The target is an acyl-CoA dehydrogenase from Enterobacterales, or possibly one domain of it: MKKIVLTLLLASSFTMAHAAEYVKQNGALSLSTGSGTAEFNINASHGNASGVCNMEGIAESVGAGAGQRNRWVYSDSSSACVAVISELKDGSVYVMTRNCENYCGVSAVGSMDGNYREQ

The starting binder is a nanobody (VHH): QWQLVESGGGLVQAGGSLRLSCTASGFTVSKVNTGWYRQTAGNEREWVALITRGGTTLYADSVKGRFTISRDNAKNTVYLQMNSLKPEDTAVYYCTATYINREERKREEYWGQGTPVTVSS

Computed backbone of the complex, before any changes:
């Protein structure tokens, strides 16, 4: 009769794990997504000589809001630090951090936040 | 043990060029963020450039367009190409690598010993 062999495939056109680099003025985000998580690395400054922020971790997927394709949340288990990473429908990624000062040089605090665009 | 060793500093005329090298041992430069800071006498260190694990580069505004950071993974080495040098670029240049200490919930930086650069007018 029919061969089952031919029927598989497609649904696993499954988004392959996606890894991409995003930038904003004075900031870089590396994002590797898949399996309900996003591994991220953020490096940013205010453009002055005072220093940089560096933050990395694995964020968990949460429900996407209006205008978003995806949203991930990172919580530092030992502090109040939270990072919210939102992929917008235009393909850009918006980052918001709260209480993550320990990942920053003093004058660089706040520089990780903002909208990053894929390179 | 992590080590960073800078070389390539020296005396150069204003408008000239110089290439600094930073060779790492004990870790792989492509697995961390690496960069350059500089310090003039009596002042705090100032950030100059960064190259991320993924290869994206960032620069302080004062050097943008004149300095280029790059990485050679086969040599486990990071470079800072400095062009159009000015007397204001005179400093000791330090290579750095950033490590995230998740137990202490902070980032830590490893530092080289520094290589002095003097730009004469």
């Amino acid at each position: 009769m029919k061969k089952i062999v031919l029927t598989l495939l497609l649904a696993s056109s499954f988004t392959m794990a996606h890894a991409a680099e995003y930038v904003k003025q004075n900031g870089a985000l590396s994002l590797s997504t898949g399996s309900g998580t996003a591994e991220f690395n953020i490096n940013a400054s205010h453009g002055n000589a005072s220093g940089v922020c560096n933050m990395e971790g694995i964020a968990e997927s949460v429900g996407a809001g209006a205008g978003q394709r995806n949203r991930w949340v990172y919580s530092d288990s030992s502090s109040a630090c939270v990072a919210v990473i939102s992929e917008l429908k235009d393909g850009s990624v918006y980052v918001m951090t709260r209480n993550c000062e320990n990942y920053c040089g003093v004058s660089a605090v706040g520089s990780m936040d903002g909208n990053y665009r894929e390179q | 043990q992590w080590q960073l060793v800078e070389s390539g500093g020296g005396l150069v005329q204003a408008g000239g060029s110089l290439r600094l090298s930073c060779t790492a041992s004990g870790f792989t430069v492509s697995k961390v963020n690496t960069g350059w800071y500089r310090q003039t006498a009596g002042n705090e260190r100032e950030w100059v450039a960064l190259i991320t694990r993924g290869g994206t580069t960032l620069y302080a505004d004062s050097v943008k367009g004149r300095f280029t950071i790059s990485r050679d993974n086969a040599k486990n080495t990071v470079y800072l190409q400095m062009n159009s040098l000015k007397p204001e670029d005179t400093a000791v240049y330090y290579c750095t690598a950033t490590y995230i200490n998740r137990e202490e919930r902070k980032r830590e930086e490893y530092w080289g010993q520094g290589t002095p650069v003097t730009v004469s007018s």

The site is a largely polar surface of target strands, including Asn41, Asn43, Asn54 and Glu56, bordered by loops. The binder's CDR2 lies over target Asn26 to Ala28 and Asn43, its framework meets the target loop around Ala49, and its CDR3 reaches target Asn54, Asp76 and Tyr103. Numbering is sequential along each chain and follows no antibody scheme.

All structures and binding outcomes are model predictions, and experiments might show otherwise. Each round makes substitutions in the best binder so far, called the reference.

## Round 1

G54H and K106H replace residues that only graze the target, Gly54 at target Glu21 and Lys106 at target Asn102 and Tyr103. Their predicted effect is to reduce binding sharply relative to the reference. The variant cannot be placed reliably, so no contacts explain the loss.

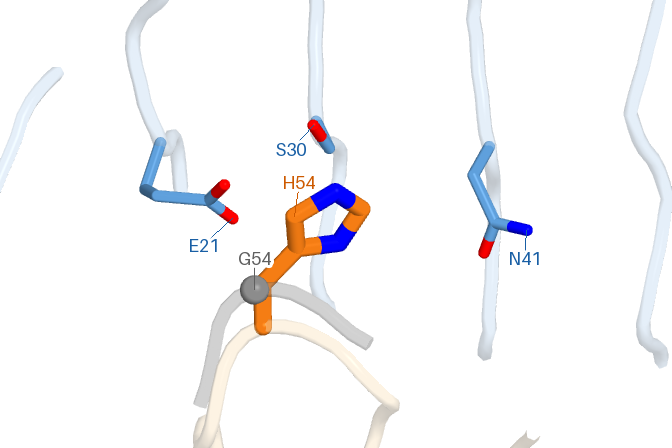
G54H near target Glu21, Ser30 and Asn41, with the old residue gray, the new one orange and the target blue. These views use one predicted model apiece and draw its polar contacts as dashes; the text goes by what most predictions agree on, which may be fewer bonds.

## Round 2

L58N and K106S alter a leucine resting on target Asn26, Gly27 and Asn43, and the same peripheral lysine. Against the reference, predicted binding is far worse. No dependable pose emerges. A polar amide may substitute poorly for leucine's packing, although the serine could also contribute.

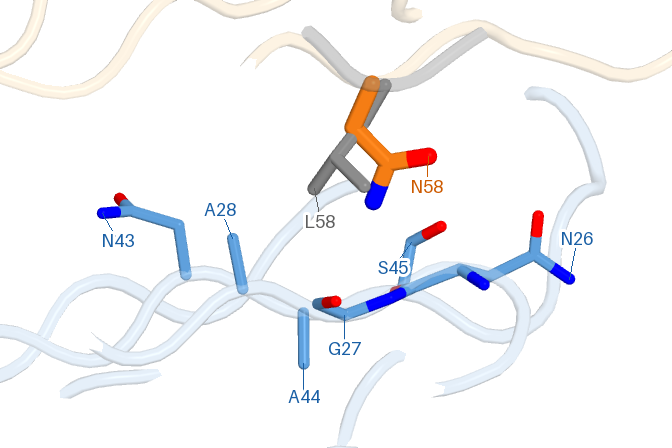
L58N beside target Asn26, Gly27 and Asn43.

## Round 3

R53W, I100F and R105A come together. Binder Arg53 touches target Asn41 and forms a salt bridge with Glu56, binder Ile100 lies against target Asn54, Glu56 and Tyr103, and binder Arg105 meets target Asp76. The result is a large predicted regression. The pose is unresolved, but lost charge pairing and crowding by aromatic rings are plausible causes.

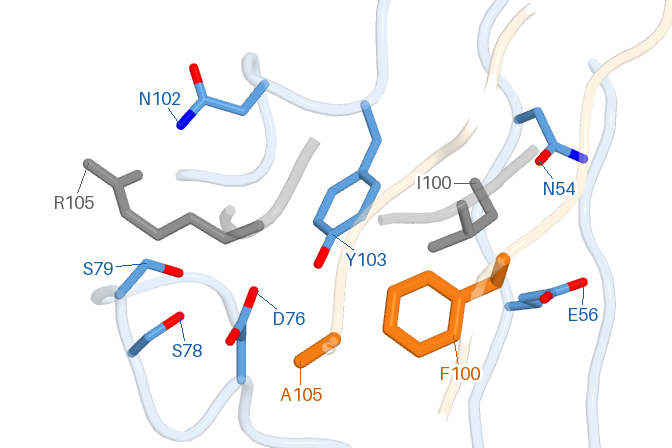
I100F and R105A, laid onto the reference pose, near target Asn54, Glu56, Asp76 and Tyr103.

## Round 4

Y59N and R102N replace a tyrosine brushing target Asn26 and an arginine salt-bridged to target Glu56. With both in place, binding is expected to stay about level. Binder Asn59 keeps the light touch, while binder Asn102 has no steady partner. This salt bridge appears dispensable, perhaps because binder Arg53 pairs with the same glutamate. The reference is unchanged.

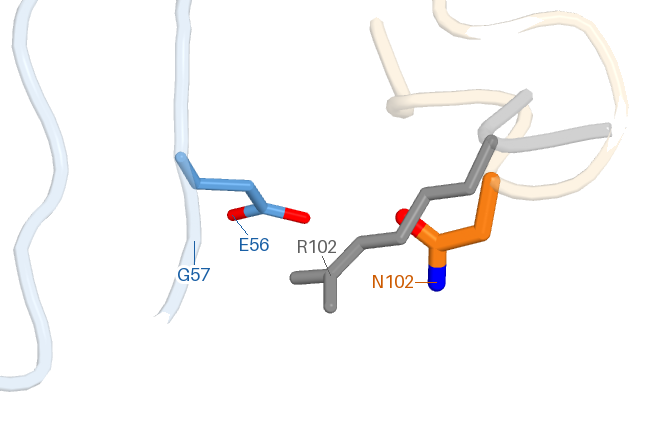
R102N near target Glu56 and Gly57.

## Round 5

E104L and R105G change a glutamate without steady contacts and the arginine against target Asp76. What the pair does to predicted binding is improve it. Binder Leu104 only skims target Ser78, but the backbones of binder Gly105 and Glu103 hydrogen-bond to that serine. Binder Arg102 and Arg107 gain packing against target Gly57 and Cys104, respectively. Glycine's flexibility may let CDR3 settle closer, though neither substitution is isolated. Both are carried forward.

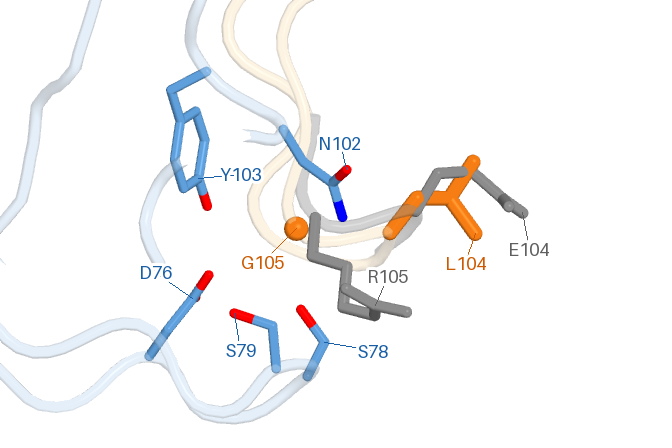
E104L and R105G near target Asp76, Ser78 and Tyr103.

## Round 6

T52V, R53L and K106D replace a threonine against target Asn43, the arginine at target Asn41 and Glu56, and a lysine now resting on target Asn102. Compared with the reference, modelled binding is far worse, and no convincing complex forms. Removing two positive charges and adding a negative one probably suits the acidic residues of this site poorly.

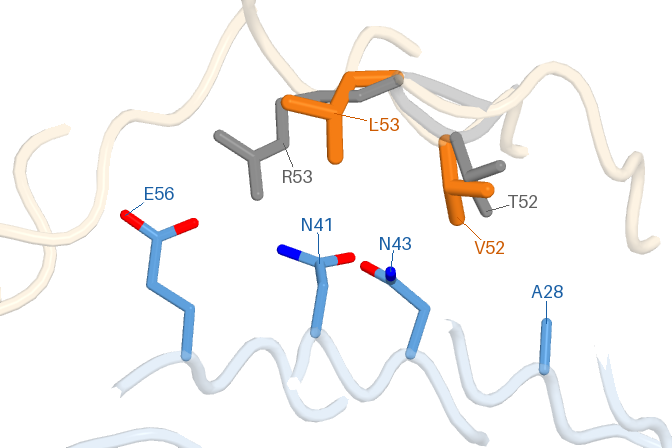
T52V and R53L, overlaid on the reference pose, near target Asn41, Asn43 and Glu56.

## Round 7

L58F changes the leucine over target Asn26, Gly27 and Asn43. R107Y changes an arginine that hydrogen-bonds to the backbone of target Val52 and Tyr103 and lies along target Asn54, Tyr103 and Cys104. Together they mark a steep predicted decline.

The binder shifts, bringing its Phe58 onto target Glu21, Val23 and Ala28 to Ser30, while its Tyr107 bonds to the backbone of target Val52 and Gly105. New contacts form elsewhere, but binder Asn33, Glu46 and Trp47 leave target Asn43, Ala49 and Ser45, respectively. The rings may fit only at the expense of the original alignment.

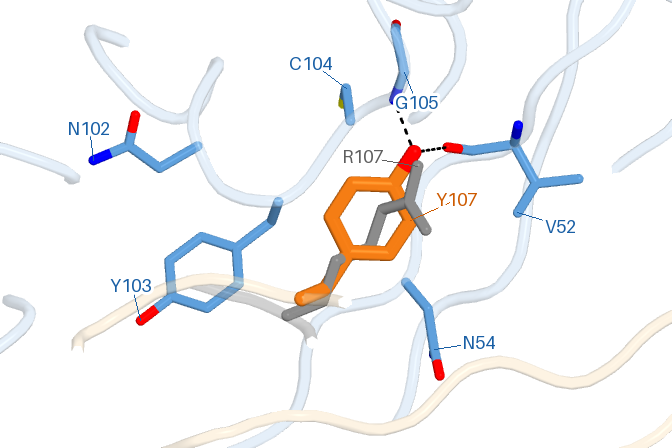
R107Y among target Val52, Tyr103, Cys104 and Gly105.

## Round 8

I100L, G105R and R107G alter the isoleucine and arginine that share target Asn54 and Tyr103, and the glycine bonded to target Ser78. Once they are made, binding is expected to fall steeply. There is no reliable pose to inspect. Removing the side chain of binder Arg107 is a likely cost, as may be the partial reversal of round 5.

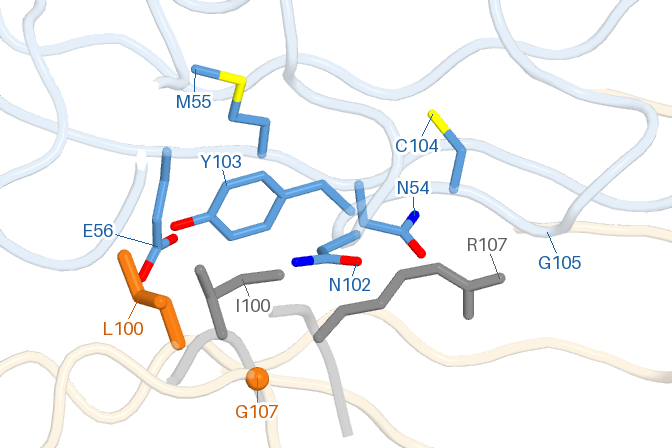
I100L and R107G, laid onto the reference pose, near target Asn54, Glu56 and Tyr103.

## Round 9

N33Y, L104Q and R107F replace an asparagine hydrogen-bonded to target Asn43, the leucine skimming target Ser78, and the arginine bonded to target Val52 and Tyr103. Their computed effect is to weaken binding greatly. Placement is uncertain, but phenylalanine cannot supply arginine's side-chain hydrogen bonds, and tyrosine may be too large for binder position 33.

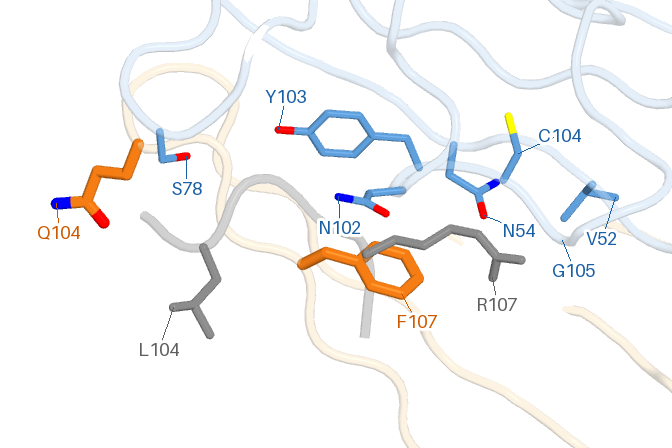
L104Q and R107F, overlaid on the reference pose, near target Val52, Ser78 and Tyr103.

## Round 10

N33A, G54R and I100V change the asparagine bonded to target Asn43, the glycine near target Glu21, and the isoleucine on target Asn54, Glu56 and Tyr103. Against the reference, predicted binding is far better.

Binder Ala33 retains only a faint touch, binder Arg54 lies against target Glu21, and binder Val100 adds target Met55 to the isoleucine's partners. Binder Tyr37 and Leu50 gain packing on target Gly51 and Val52, respectively, and the backbone of binder Thr98 bonds to target Asn54. Binder Arg102 and Glu103 lose the contacts gained in round 5. Smaller side chains may allow closer seating, with arginine complementing the glutamate, but credit cannot be divided. All three substitutions enter the reference.

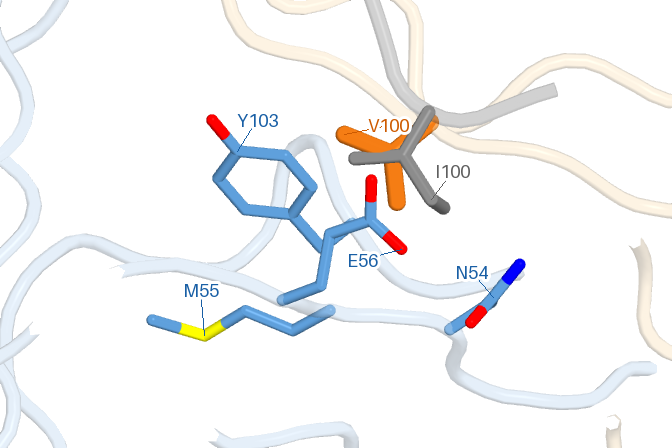
I100V against target Asn54, Met55, Glu56 and Tyr103.

## Round 11

R53K, R54G and Y99R replace the arginines at target Glu56 and Glu21, and a tyrosine grazing target Asn54. The prediction is essentially no change from the reference, which is retained. Binder Lys53 preserves the salt bridge and the packing on target Asn41, whereas binder Gly54 makes little contact and Arg99 nothing steady. Either positive side chain seems to serve at position 53, and binder Arg54 appears not to be essential.

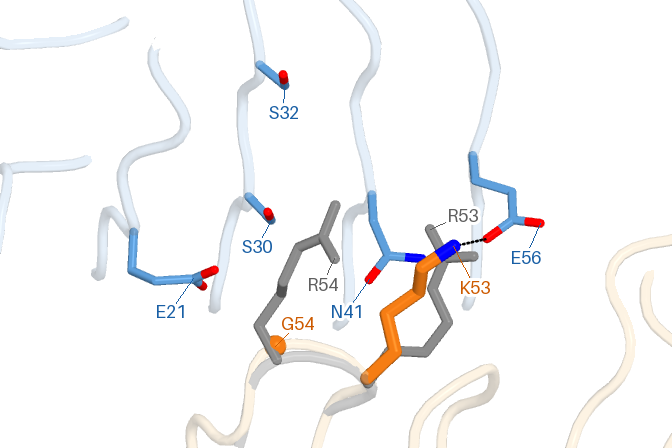
R53K and R54G near target Glu21, Asn41 and Glu56.

## Round 12

L58I and Y99D alter the leucine now covering target Asn26, Gly27, Ala28 and Asn43, and the tyrosine beside target Asn54. With this pair, binding is expected to decrease. Binder Ile58 misses target Ala28 and Asn43, binder Asp61 releases target Gly47, and binder Asp99 remains marginal. Branching nearer the backbone may cost position 58 its reach, although the added charge could also matter.

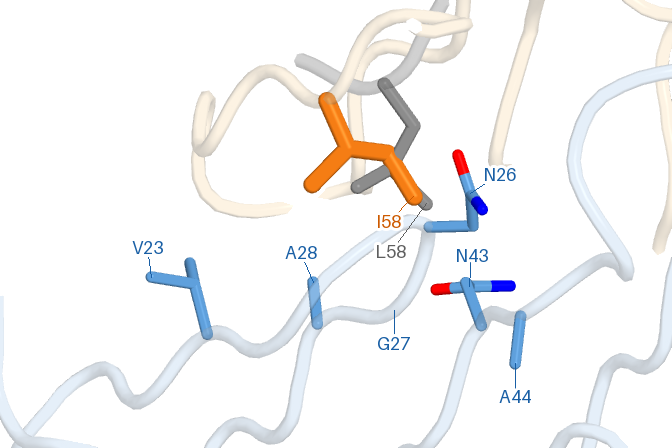
L58I near target Asn26, Gly27, Ala28 and Asn43.

## Round 13

L58F, Y99R and R102G change the same leucine and tyrosine, plus an arginine whose backbone now bonds to target Ser78. Their predicted effect is to reduce binding markedly. Binder Phe58 keeps the leucine's partners, Arg99 has no steady contact, and Gly102 brushes target Asp76 to Ser78 and Tyr103. Binder Leu50 leaves target Val52, and binder Thr98 loses its bond to target Asn54. The larger ring or a looser CDR3 may disturb the seating elsewhere.

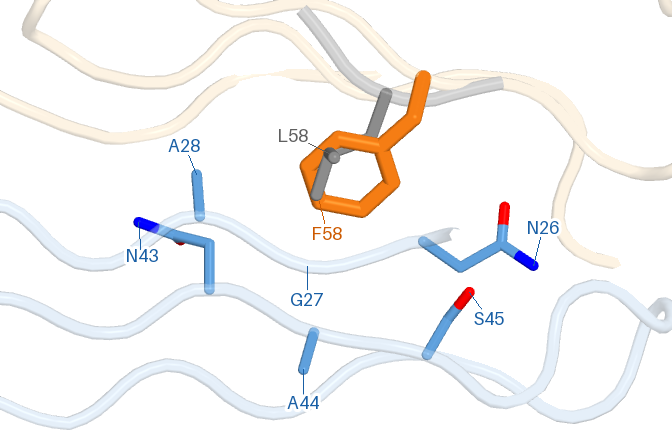
L58F over target Asn26, Gly27, Ala28 and Asn43.

## Round 14

R54K, L58Q and R102Y replace residues at target Glu21, the Asn26 patch and Ser78, respectively. Set beside the reference, the variant is predicted to bind far worse. It has no trustworthy pose. As in round 2, a polar amide at binder position 58 is a plausible but unisolated cause.

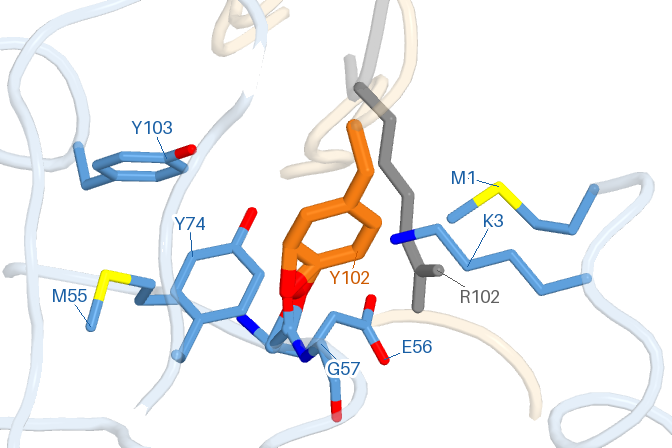
R102Y near target Glu56, Gly57, Tyr74 and Tyr103.

## Round 15

V100Y, G105Q and R107I change the valine on target Asn54 to Glu56 and Tyr103, the glycine at target Ser78, and the arginine bonded to target Val52 and Asn102. This is a major predicted setback. Binder Tyr100 keeps only target Tyr103, and binder Ile107 still packs but lacks the hydrogen bonds. New bonds from binder Gln105 to target Asp76 and Ser78 apparently cannot compensate.

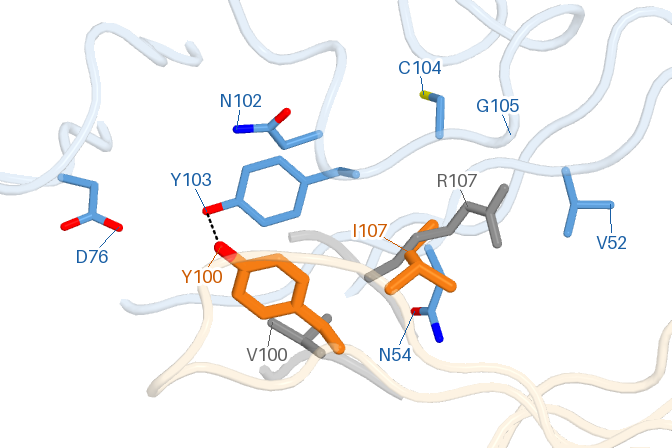
V100Y and R107I near target Val52, Asn54 and Tyr103.

## Round 16

L58M, T98N and V100H alter the leucine on the target's Asn26 patch, the threonine bonded to target Asn54, and the valine on the same target strand. Once these are introduced, binding is expected to drop substantially. Binder Met58 leaves target Asn26 and Ala28 and picks up Ala44. Binder Asn98 bonds to target Asn54, while binder His100 leaves that residue and bonds to the backbone of target Glu56. Close fit seems to matter more here than additional polar bonding.

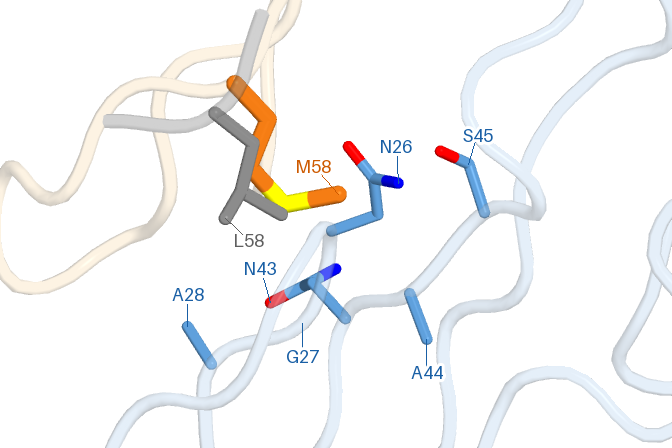
L58M near target Asn26, Gly27, Asn43 and Ala44.

## Round 17

R54G, T56F and L104R replace the arginine on target Glu21, a threonine that bonds to that glutamate and touches target Ala28, and the leucine near target Ser78. What they do to modelled binding is weaken it severely. Binder Phe56 lies against target Val23, Ala28 and Gln119, neither it nor binder Gly54 holds the glutamate, and binder Arg104 stays peripheral. Since R54G is tolerated in round 11, the other substitutions or the combined release of target Glu21 are likelier causes.

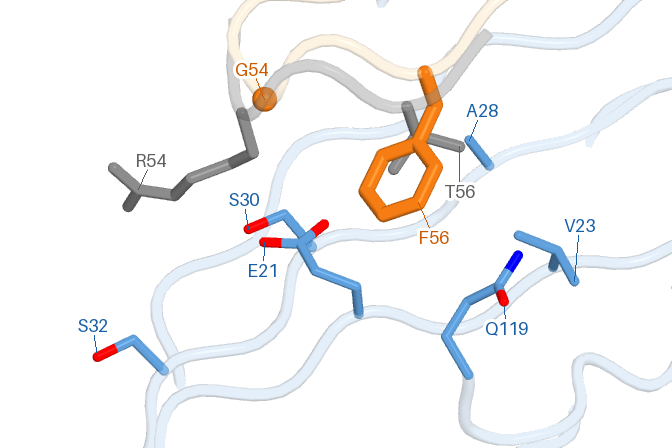
R54G and T56F near target Glu21, Val23, Ala28 and Gln119.

## Round 18

Y59W and R107L change a tyrosine whose backbone bonds to target Asn26 and the arginine spanning target Val52, Asn54 and Asn102 to Cys104. Against the reference, predicted binding is worse. Binder Trp59 loses the backbone bond. Binder Leu107 retains target Asn54, Asn102 and Tyr103 but gives up Val52 and Cys104, suggesting that it mimics only the nonpolar stem of arginine.

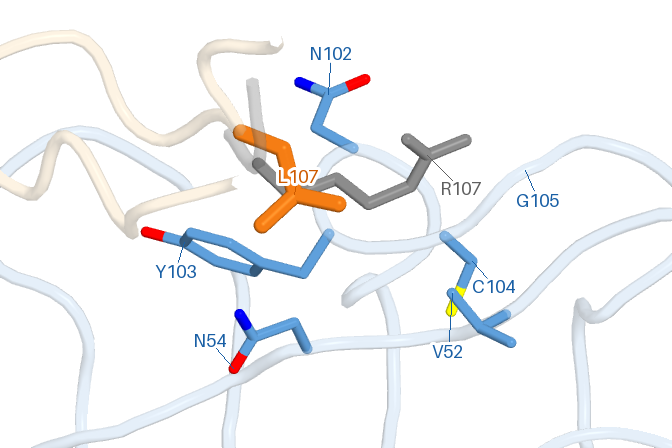
R107L near target Val52, Asn54, Tyr103 and Cys104.

## Round 19

L50T and G105W replace a leucine against target Asn43 and Val52 and the glycine bonded to target Ser78. The pair is a predicted step back from the reference. Binder Thr50 hardly reaches either partner. Binder Trp105 rests on target Asp76 and Ser78, but the backbone bonds from binder positions 102 and 105 to the serine disappear. Both thinner packing and lost bonding probably contribute.

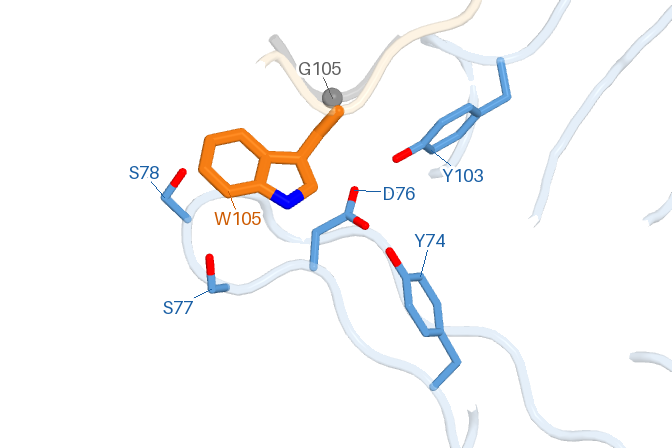
G105W near target Asp76, Ser78 and Tyr103.

## Overall best design

The round 10 design, carrying N33A, G54R, I100V, E104L and R105G, has a confidently modelled interface and is predicted to bind far better than the start: QWQLVESGGGLVQAGGSLRLSCTASGFTVSKVATGWYRQTAGNEREWVALITRRGTTLYADSVKGRFTISRDNAKNTVYLQMNSLKPEDTAVYYCTATYVNRELGKREEYWGQGTPVTVSS

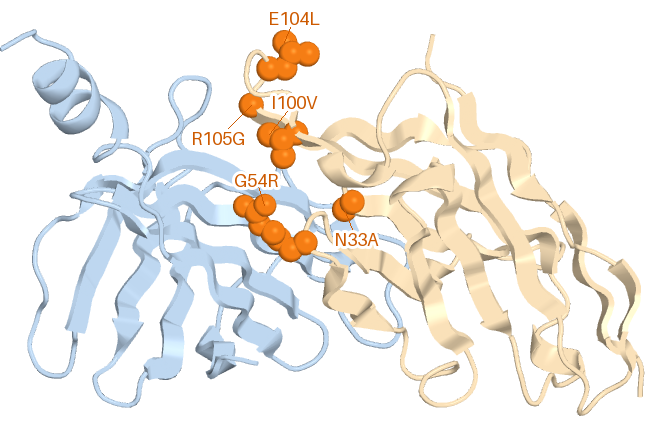
The final complex, with the target pale blue, the binder pale orange and side chains that differ from the start as orange spheres.

Because every round combines substitutions, preferences at single positions remain inferences. In the binder's CDR2, the predictions favor Leu58 over target Asn26 to Ala28, Leu50 against target Asn43 and Val52, arginine or lysine at 53 facing target Glu56, and a small hydrogen-bonding residue at 56 beside target Glu21. Binder framework residues Tyr37, Trp47 and Asp61 hold the target stretch from Ser45 to Val52, though none is varied.

In the other loops, the predictions favor small residues at binder positions 33 and 100, glycine at 105 with its backbone bonded to target Ser78, and Arg107, which combines packing along target Tyr103 with hydrogen bonds to the target backbone. They disfavor aromatic bulk at binder positions 33, 56, 58, 100 and 105, polar amides at 58, loss of the positive charge at 53, and every tested replacement of Leu58 or Arg107.